# Editing a nanobody against a Mesoplasma YokE-like PH domain

The nanobody covers a surface where a helix runs beside a strand on its target, a YokE-like PH domain-containing protein from Mesoplasma. The middle of this patch is hydrophobic, with acidic residues around it.

Target sequence: MIFDLEKMLYLIVGSIDNEPWLLLLTDQRIIMIQKETEMGSFIQQYGLEEVNDLKLDSFGKIAALTFIFENKSLIKVDYLSLKQANEFGRLLVEAIENWTNKLDQFLV

Starting nanobody: EVQLVESGGGLVQAGGSLRLSCAASGSIANRPLLRWYRQAPGKQRELVASIAILDTTKYVDSVKGRFTISRDNAENTLYLQMNSLKPEDTAVYYCWDFSQIRSGDDYWGQGTQVTVSS

Backbone model:
Amino acid sequence: MIFDLEKMLYLIVGSIDNEPWLLLLTDQRIIMIQKETEMGSFIQQYGLEEVNDLKLDSFGKIAALTFIFENKSLIKVDYLSLKQANEFGRLLVEAIENWTNKLDQFLV
Amino acid sequence: EVQLVESGGGLVQAGGSLRLSCAASGSIANRPLLRWYRQAPGKQRELVASIAILDTTKYVDSVKGRFTISRDNAENTLYLQMNSLKPEDTAVYYCWDFSQIRSGDDYWGQGTQVTVSS
Repeated sequence: MIFDLEKMLYLIVGSIDNEPWLLLLTDQRIIMIQKETEMGSFIQQYGLEEVNDLKLDSFGKIAALTFIFENKSLIKVDYLSLKQANEFGRLLVEAIENWTNKLDQFLV
Repeated sequence: EVQLVESGGGLVQAGGSLRLSCAASGSIANRPLLRWYRQAPGKQRELVASIAILDTTKYVDSVKGRFTISRDNAENTLYLQMNSLKPEDTAVYYCWDFSQIRSGDDYWGQGTQVTVSS
């Protein structure tokens, strides 16, 4: 049952394979949206339970986030500001912790 | 399926230290969240500490400053360094791995007993 509304936590814009993408973090998932292709918008979604790892690399004020999901699929998001990359990472950790705590209550 | 085996518990006097280990049968790299829980007799299991992606740690208030969670990916081992132990830390300690959520199973290993005498 969905008692809690899904909360938008943070939005960033970055590059995947030289194309602009929106990345939206919520309290339940990561949503990646490629704006306006010839075939319309493209959306990928990953639940917080699918996250295996996140790596952050930076060169000065520019940063990249590398997401590692289940089955070791790997998505690199380039050309982020360092400030946005750090905040996304911080909020993702909090979201995973909070999501896990809710599930522990139901699985006990 | 990864098996987790806790060790390092024992009997110690108040103020003492112990280091708990959690040996994994598989790699603990690429684990988004690892935790230590504890359960005292007649009480519910409680979260003690966690280590997440980006090596971010979190502790329950009662152990903050005294306990340190860490991991060694090369040794496939999760640790809990417990300093300044108090009698209220007496419990069976369990390690936990985020991949258990994906399986939907509610399982716990044997744990390791920590007993702190006054």

Numbering is sequential along each chain, rather than by an antibody scheme. Initially, binder L33, I53 and F98 cover hydrophobic target residues including V93, I96 and W99. Binder R35 pairs with target E97 and D104, and binder R102 with target E70.

All structures and changes in binding here are computed, and none is confirmed by measurement. Each candidate is compared with the working design, the best so far.

## I53F and F98W

Q: What happens with larger, aromatic side chains from I53F in CDR2 and F98W in CDR3?

A: Predicted binding is improved, and both edits enter the working design. Binder F53 keeps isoleucine's contacts with target L54 and V93, trading D53 and L92 for L56 and G89. Binder W98 retains target E49, I96 and W99 and adds hydrogen bonds to the L48 and V51 backbone. The nanobody shifts, letting its N30 and R31 bond to the target strand. Fuller hydrophobic packing may help, but this candidate isolates neither edit.

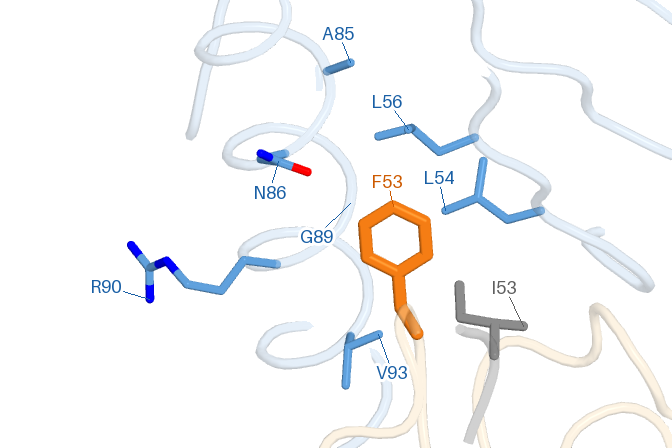
I53F near target L54, L56, G89 and V93, with the old side chain gray, the new one orange and target residues blue. In every panel, a dashed line is a polar contact in that particular model; the text goes by what most predictions agree on, which may be fewer bonds.

## I101V and S103N

Q: How do the conservative CDR3 edits I101V and S103N fare?

A: The calculation strongly disfavors them. Binder I101 lies against target E49 and L103, while binder S103 has no lasting partner. The candidate cannot be placed reliably, so contacts do not explain the result.

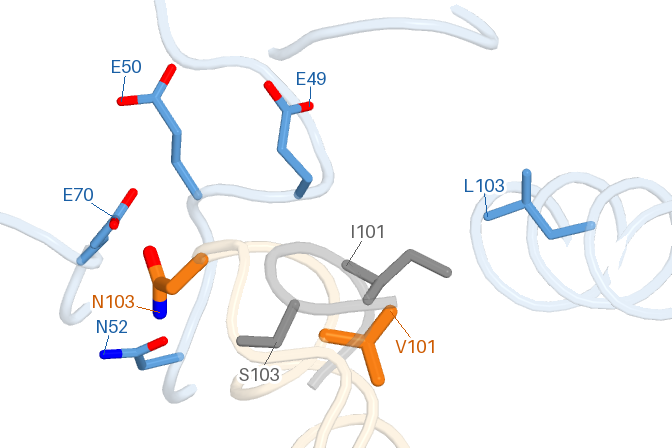
I101V and S103N laid onto the earlier pose, near target E49, E70 and L103.

## R31Y

Q: What does R31Y, exchanging a charge for a ring in CDR1, do?

A: Predicted affinity decreases sharply. Binder R31 forms a salt bridge with target D53 and a hydrogen bond to the N52 backbone, whereas tyrosine only grazes N52. Binder N30 also loses its backbone bond to target L54, and binder P32 leaves target I96. Arginine appears to hold this stretch of the loop in place.

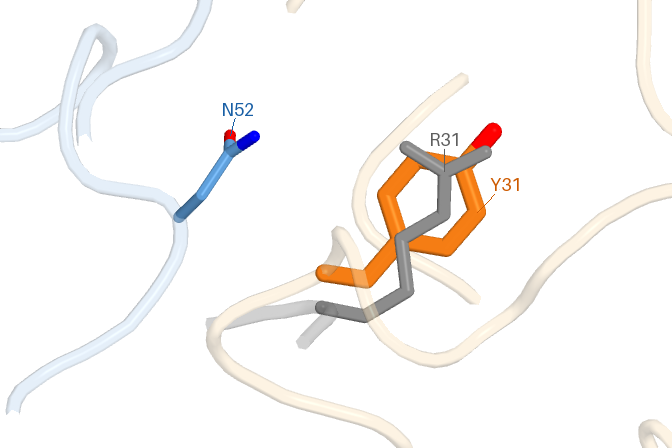
R31Y beside target N52, with the old binder laid onto the new pose.

## L33R and L54P

Q: What follows when two binder leucines change, through L33R in CDR1 and L54P in CDR2?

A: Predicted binding is reduced. Binder L33 rests on target I96 and E97; arginine gives up I96 and forms salt bridges with E97 and D104 in a different pose. Binder position 54 stays at the fringe of the interface. The new charge pairs may not repay the lost hydrophobic contact, although the proline could also be responsible.

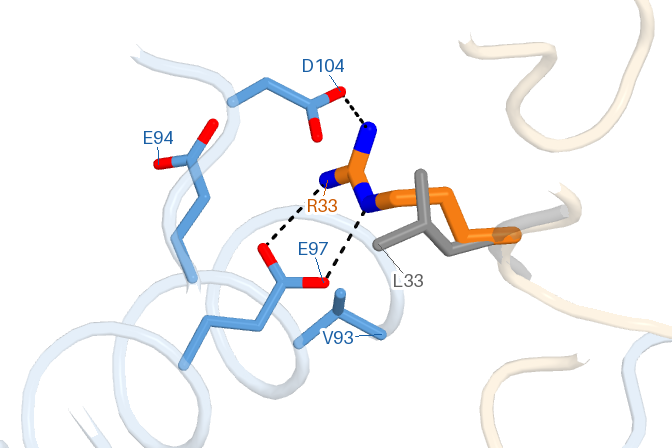
L33R near target E97 and D104, with the old binder laid onto the new pose.

## F53L

Q: How does F53L, which keeps this CDR2 position hydrophobic, compare?

A: The candidate is much less likely to bind, by the model. Binder F53 spans target L54 and L56 on the strand and G89 and V93 on the helix. With leucine, no dependable arrangement emerges. A broad, flat ring probably fills the space over the glycine better than a branched chain.

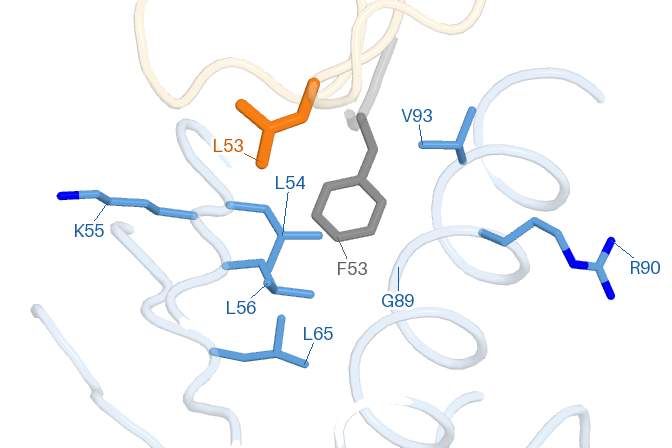
F53L laid onto the earlier pose, among target L54, L56, G89 and V93.

## L33F

Q: What if L33F puts an aromatic ring in CDR1?

A: It is predicted to diminish binding greatly. Leucine meets target I96 and E97, but the model finds no convincing placement with phenylalanine. The ring may be too bulky this close to the helix.

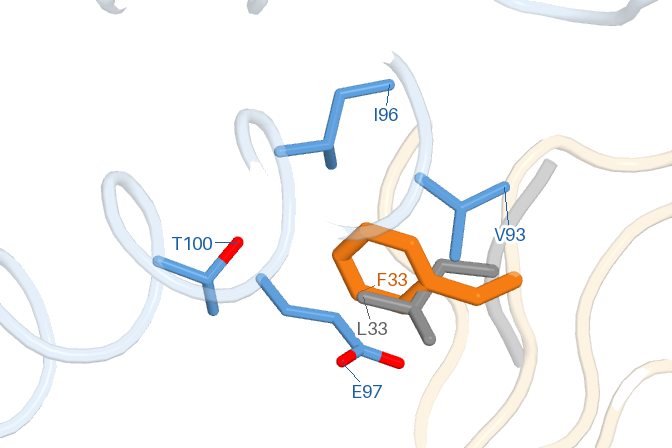
L33F beside target V93, I96, E97 and T100.

## L33Y

Q: And L33Y, whose ring carries a hydroxyl?

A: Predicted binding is greatly reduced. The nanobody sits differently, with tyrosine leaving target I96 and E97 for R90, V93 and a hydrogen bond to E94. These contacts apparently cannot make up for the arrangement that leucine supports.

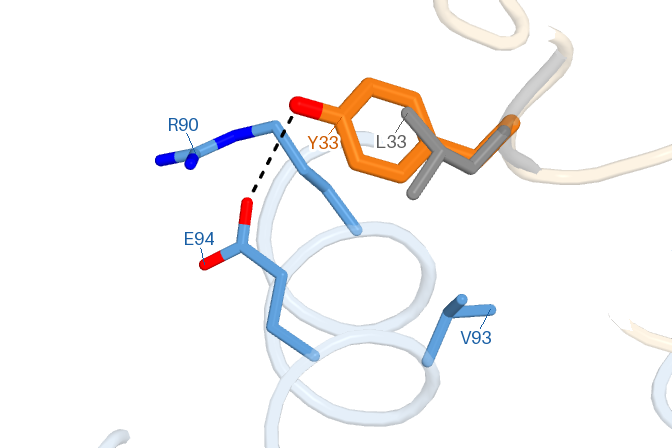
L33Y near target R90, V93 and E94, with the old binder laid onto the new pose.

## P32W

Q: What comes of P32W, replacing the CDR1 proline with tryptophan?

A: It is heavily disfavored by the calculation. Binder P32 sits against target I96, and the candidate's position on the target is uncertain. Either the extra bulk or the loss of proline's backbone restraint could disturb the loop.

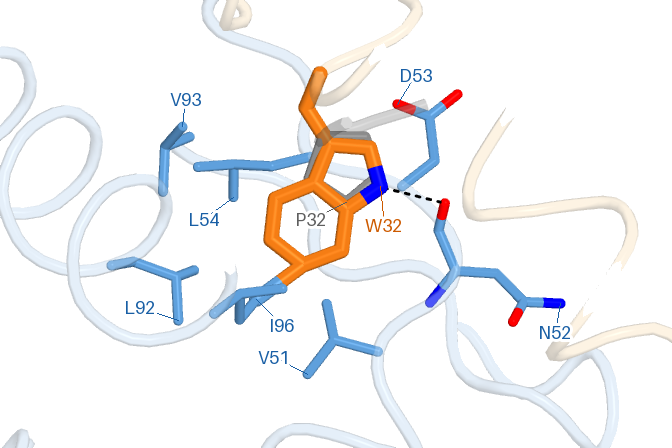
P32W near target N52, L54 and I96.

## R31S and L54F

Q: How does R31S in CDR1 combine with L54F in CDR2?

A: Predicted affinity decreases steeply, and no trustworthy pose results. Serine cannot reproduce the salt bridge from binder R31 to target D53, while binder L54 has only faint contact with target L56 and N86 to lose. Given R31Y, the missing arginine is a plausible cause, though the phenylalanine may contribute.

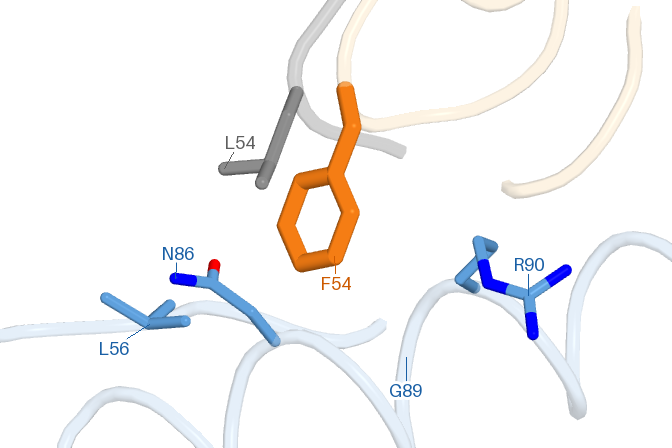
Binder L54F near target L56, N86, G89 and R90.

## W98A

Q: What happens when W98A trims the CDR3 tryptophan to a methyl group?

A: Predicted binding is about unchanged, and the working design keeps W98. Tryptophan contacts target L48, E49, I96 and W99 and bonds to the backbone; alanine merely brushes E49. Binder I101 moves from target L103 to W99 and T100, which may compensate, although binder R35 loses its links to target N101 and D104. A residue with extensive contacts can still be replaceable.

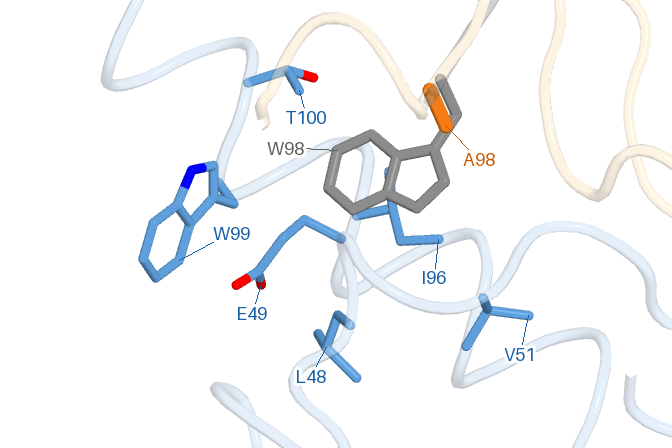
W98A among target L48, E49, I96 and W99.

## R35K and S99G

Q: What is the effect of R35K in CDR1 together with S99G in CDR3?

A: The pair is predicted to diminish binding substantially. Lysine preserves the salt bridge to target D104 but hydrogen-bonds to T100 instead of N101. Binder position 99 skims target N52 either way, and binder I101 loses target E49. Lysine's shorter reach or glycine's flexibility might matter, but these modest contact changes leave the size of the drop unexplained.

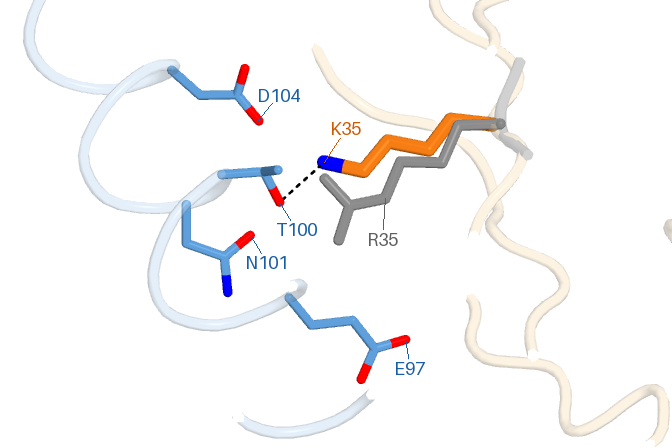
R35K beside target T100, N101 and D104.

## N30G and R102S

Q: What about smaller residues from N30G in CDR1 and R102S in CDR3?

A: Binding becomes far less likely, by the model. Glycine keeps the backbone bond to target L54 but loses asparagine's contacts with D53 and K55. Binder R102 forms a salt bridge with target E70 and hydrogen bonds with N52 and the E49 backbone, all of which serine hardly reaches. Losing this network at an acidic edge is a likely cost, though the edits are not separated.

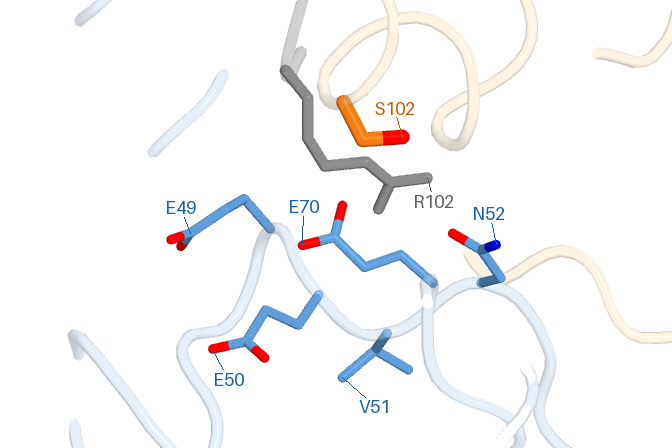
R102S near target E49, N52 and E70.

## L33P

Q: How does CDR1 respond to L33P, which places two prolines side by side?

A: Predicted binding is severely reduced. Proline touches target V93 instead of I96 and E97, and the nanobody slides, moving the backbone bond of its N30 from target L54 to L56. With the other edits at this position, this suggests that leucine's shape helps set the loop's alignment.

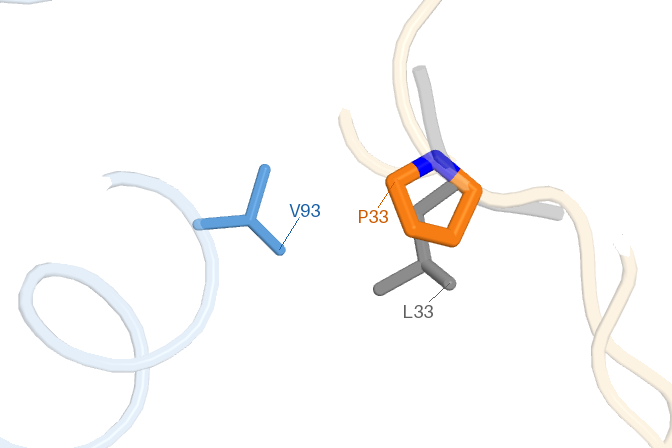
L33P beside target V93, with the old binder laid onto the new pose.

## F53A and I101M

Q: Where do F53A in CDR2 and I101M in CDR3 lead?

A: The calculation disfavors them by a wide margin. In a different pose, alanine keeps only target L56 from the ring's contacts and adds a backbone hydrogen bond to N86. Methionine leaves target E49 and L103 for a glancing contact with I96. The result fits the need for a ring suggested by F53L, without excluding a cost from methionine.

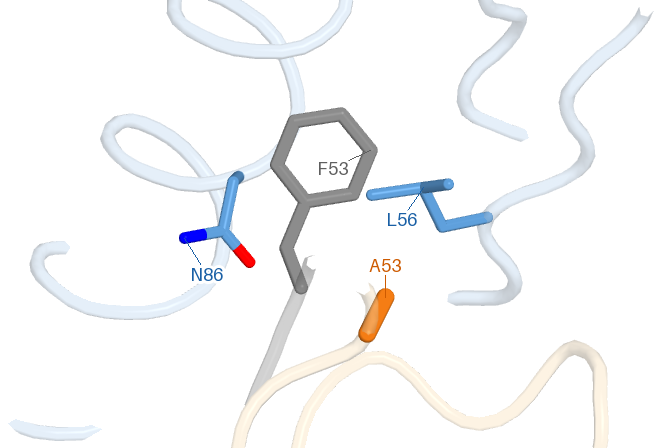
F53A near target L56 and N86, with the old binder laid onto the new pose.

## G104P

Q: What does G104P, a glycine-to-proline edit in CDR3, bring?

A: It is predicted to boost binding and joins the working design. Neither residue makes lasting contact with the target, so direct contacts do not explain the gain. Proline restricts the backbone and may steady the loop carrying binder I101 and R102.

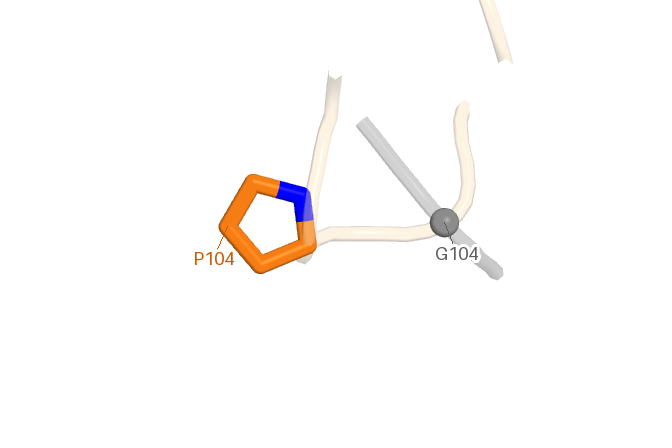
G104P, with the old binder laid onto the new pose and no target residue close enough to draw.

## I101T

Q: What if I101T makes this CDR3 side chain polar?

A: Predicted affinity stays roughly level, and isoleucine is retained. Threonine lets go of target E49 and L103, and binder R31 loses target N52. Meanwhile, binder framework residues Y37 and Q44 meet target L107, and binder Q39 bonds to the target V108 backbone. These gains may offset the losses.

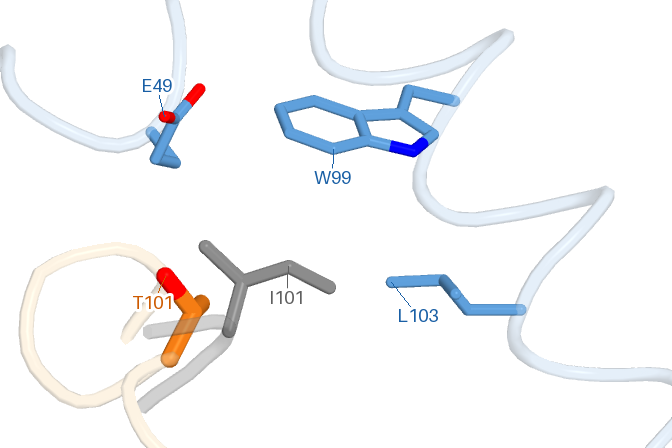
I101T near target E49, W99 and L103.

## F53I and P104A

Q: How does F53I, restoring the original CDR2 residue, fare alongside P104A in CDR3?

A: Predicted binding is much reduced, so neither edit is kept. The model cannot settle on a placement. The candidate lacks both the ring that bridges target L54, L56, G89 and V93 and the proline that may brace CDR3 without touching the target. Either loss could contribute.

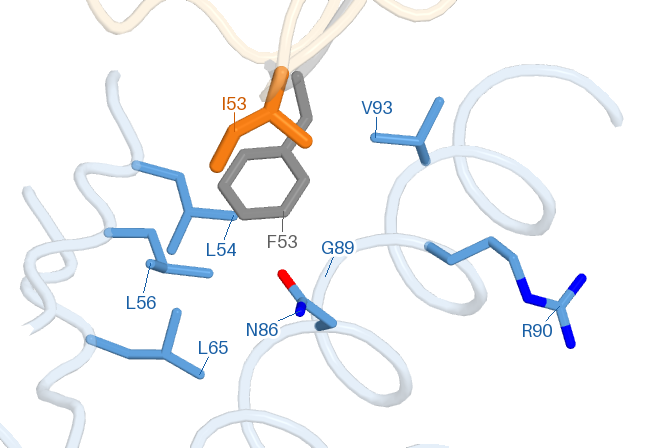
F53I among target L54, L56, G89 and V93.

## The design with I53F, F98W and G104P

The best design carries these three edits, and its predicted binding is greatly improved over the start, with a confidently modelled interface.

Final nanobody: EVQLVESGGGLVQAGGSLRLSCAASGSIANRPLLRWYRQAPGKQRELVASIAFLDTTKYVDSVKGRFTISRDNAENTLYLQMNSLKPEDTAVYYCWDWSQIRSPDDYWGQGTQVTVSS

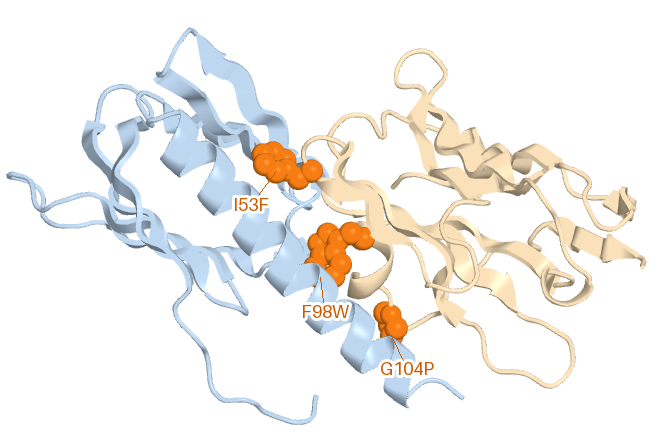
The final complex, with the target pale blue, the binder pale orange and side chains that differ from the start as orange spheres.

## What this target wants from a binder

The predictions favor a closely fitted hydrophobic center. Binder position 53 suits phenylalanine, lying between the target's strand and helix, while binder P32 and L33 supply compact shapes against target I96. Smaller side chains at 53, tryptophan at 32, and aromatic residues or proline at 33 are best avoided.

Around that center, the calculations favor arginines facing the target's acids: binder R31 at D53, R35 at D104 and R102 at E70, though only R31 is tested alone. They also favor keeping the backbone of binder N30 paired with target L54.

In CDR3, proline is preferred at 104, while alanine at 98 and threonine at 101 are each tolerated. New salt bridges or hydrogen bonds bring no predicted benefit in the candidates that give up the central hydrophobic fit.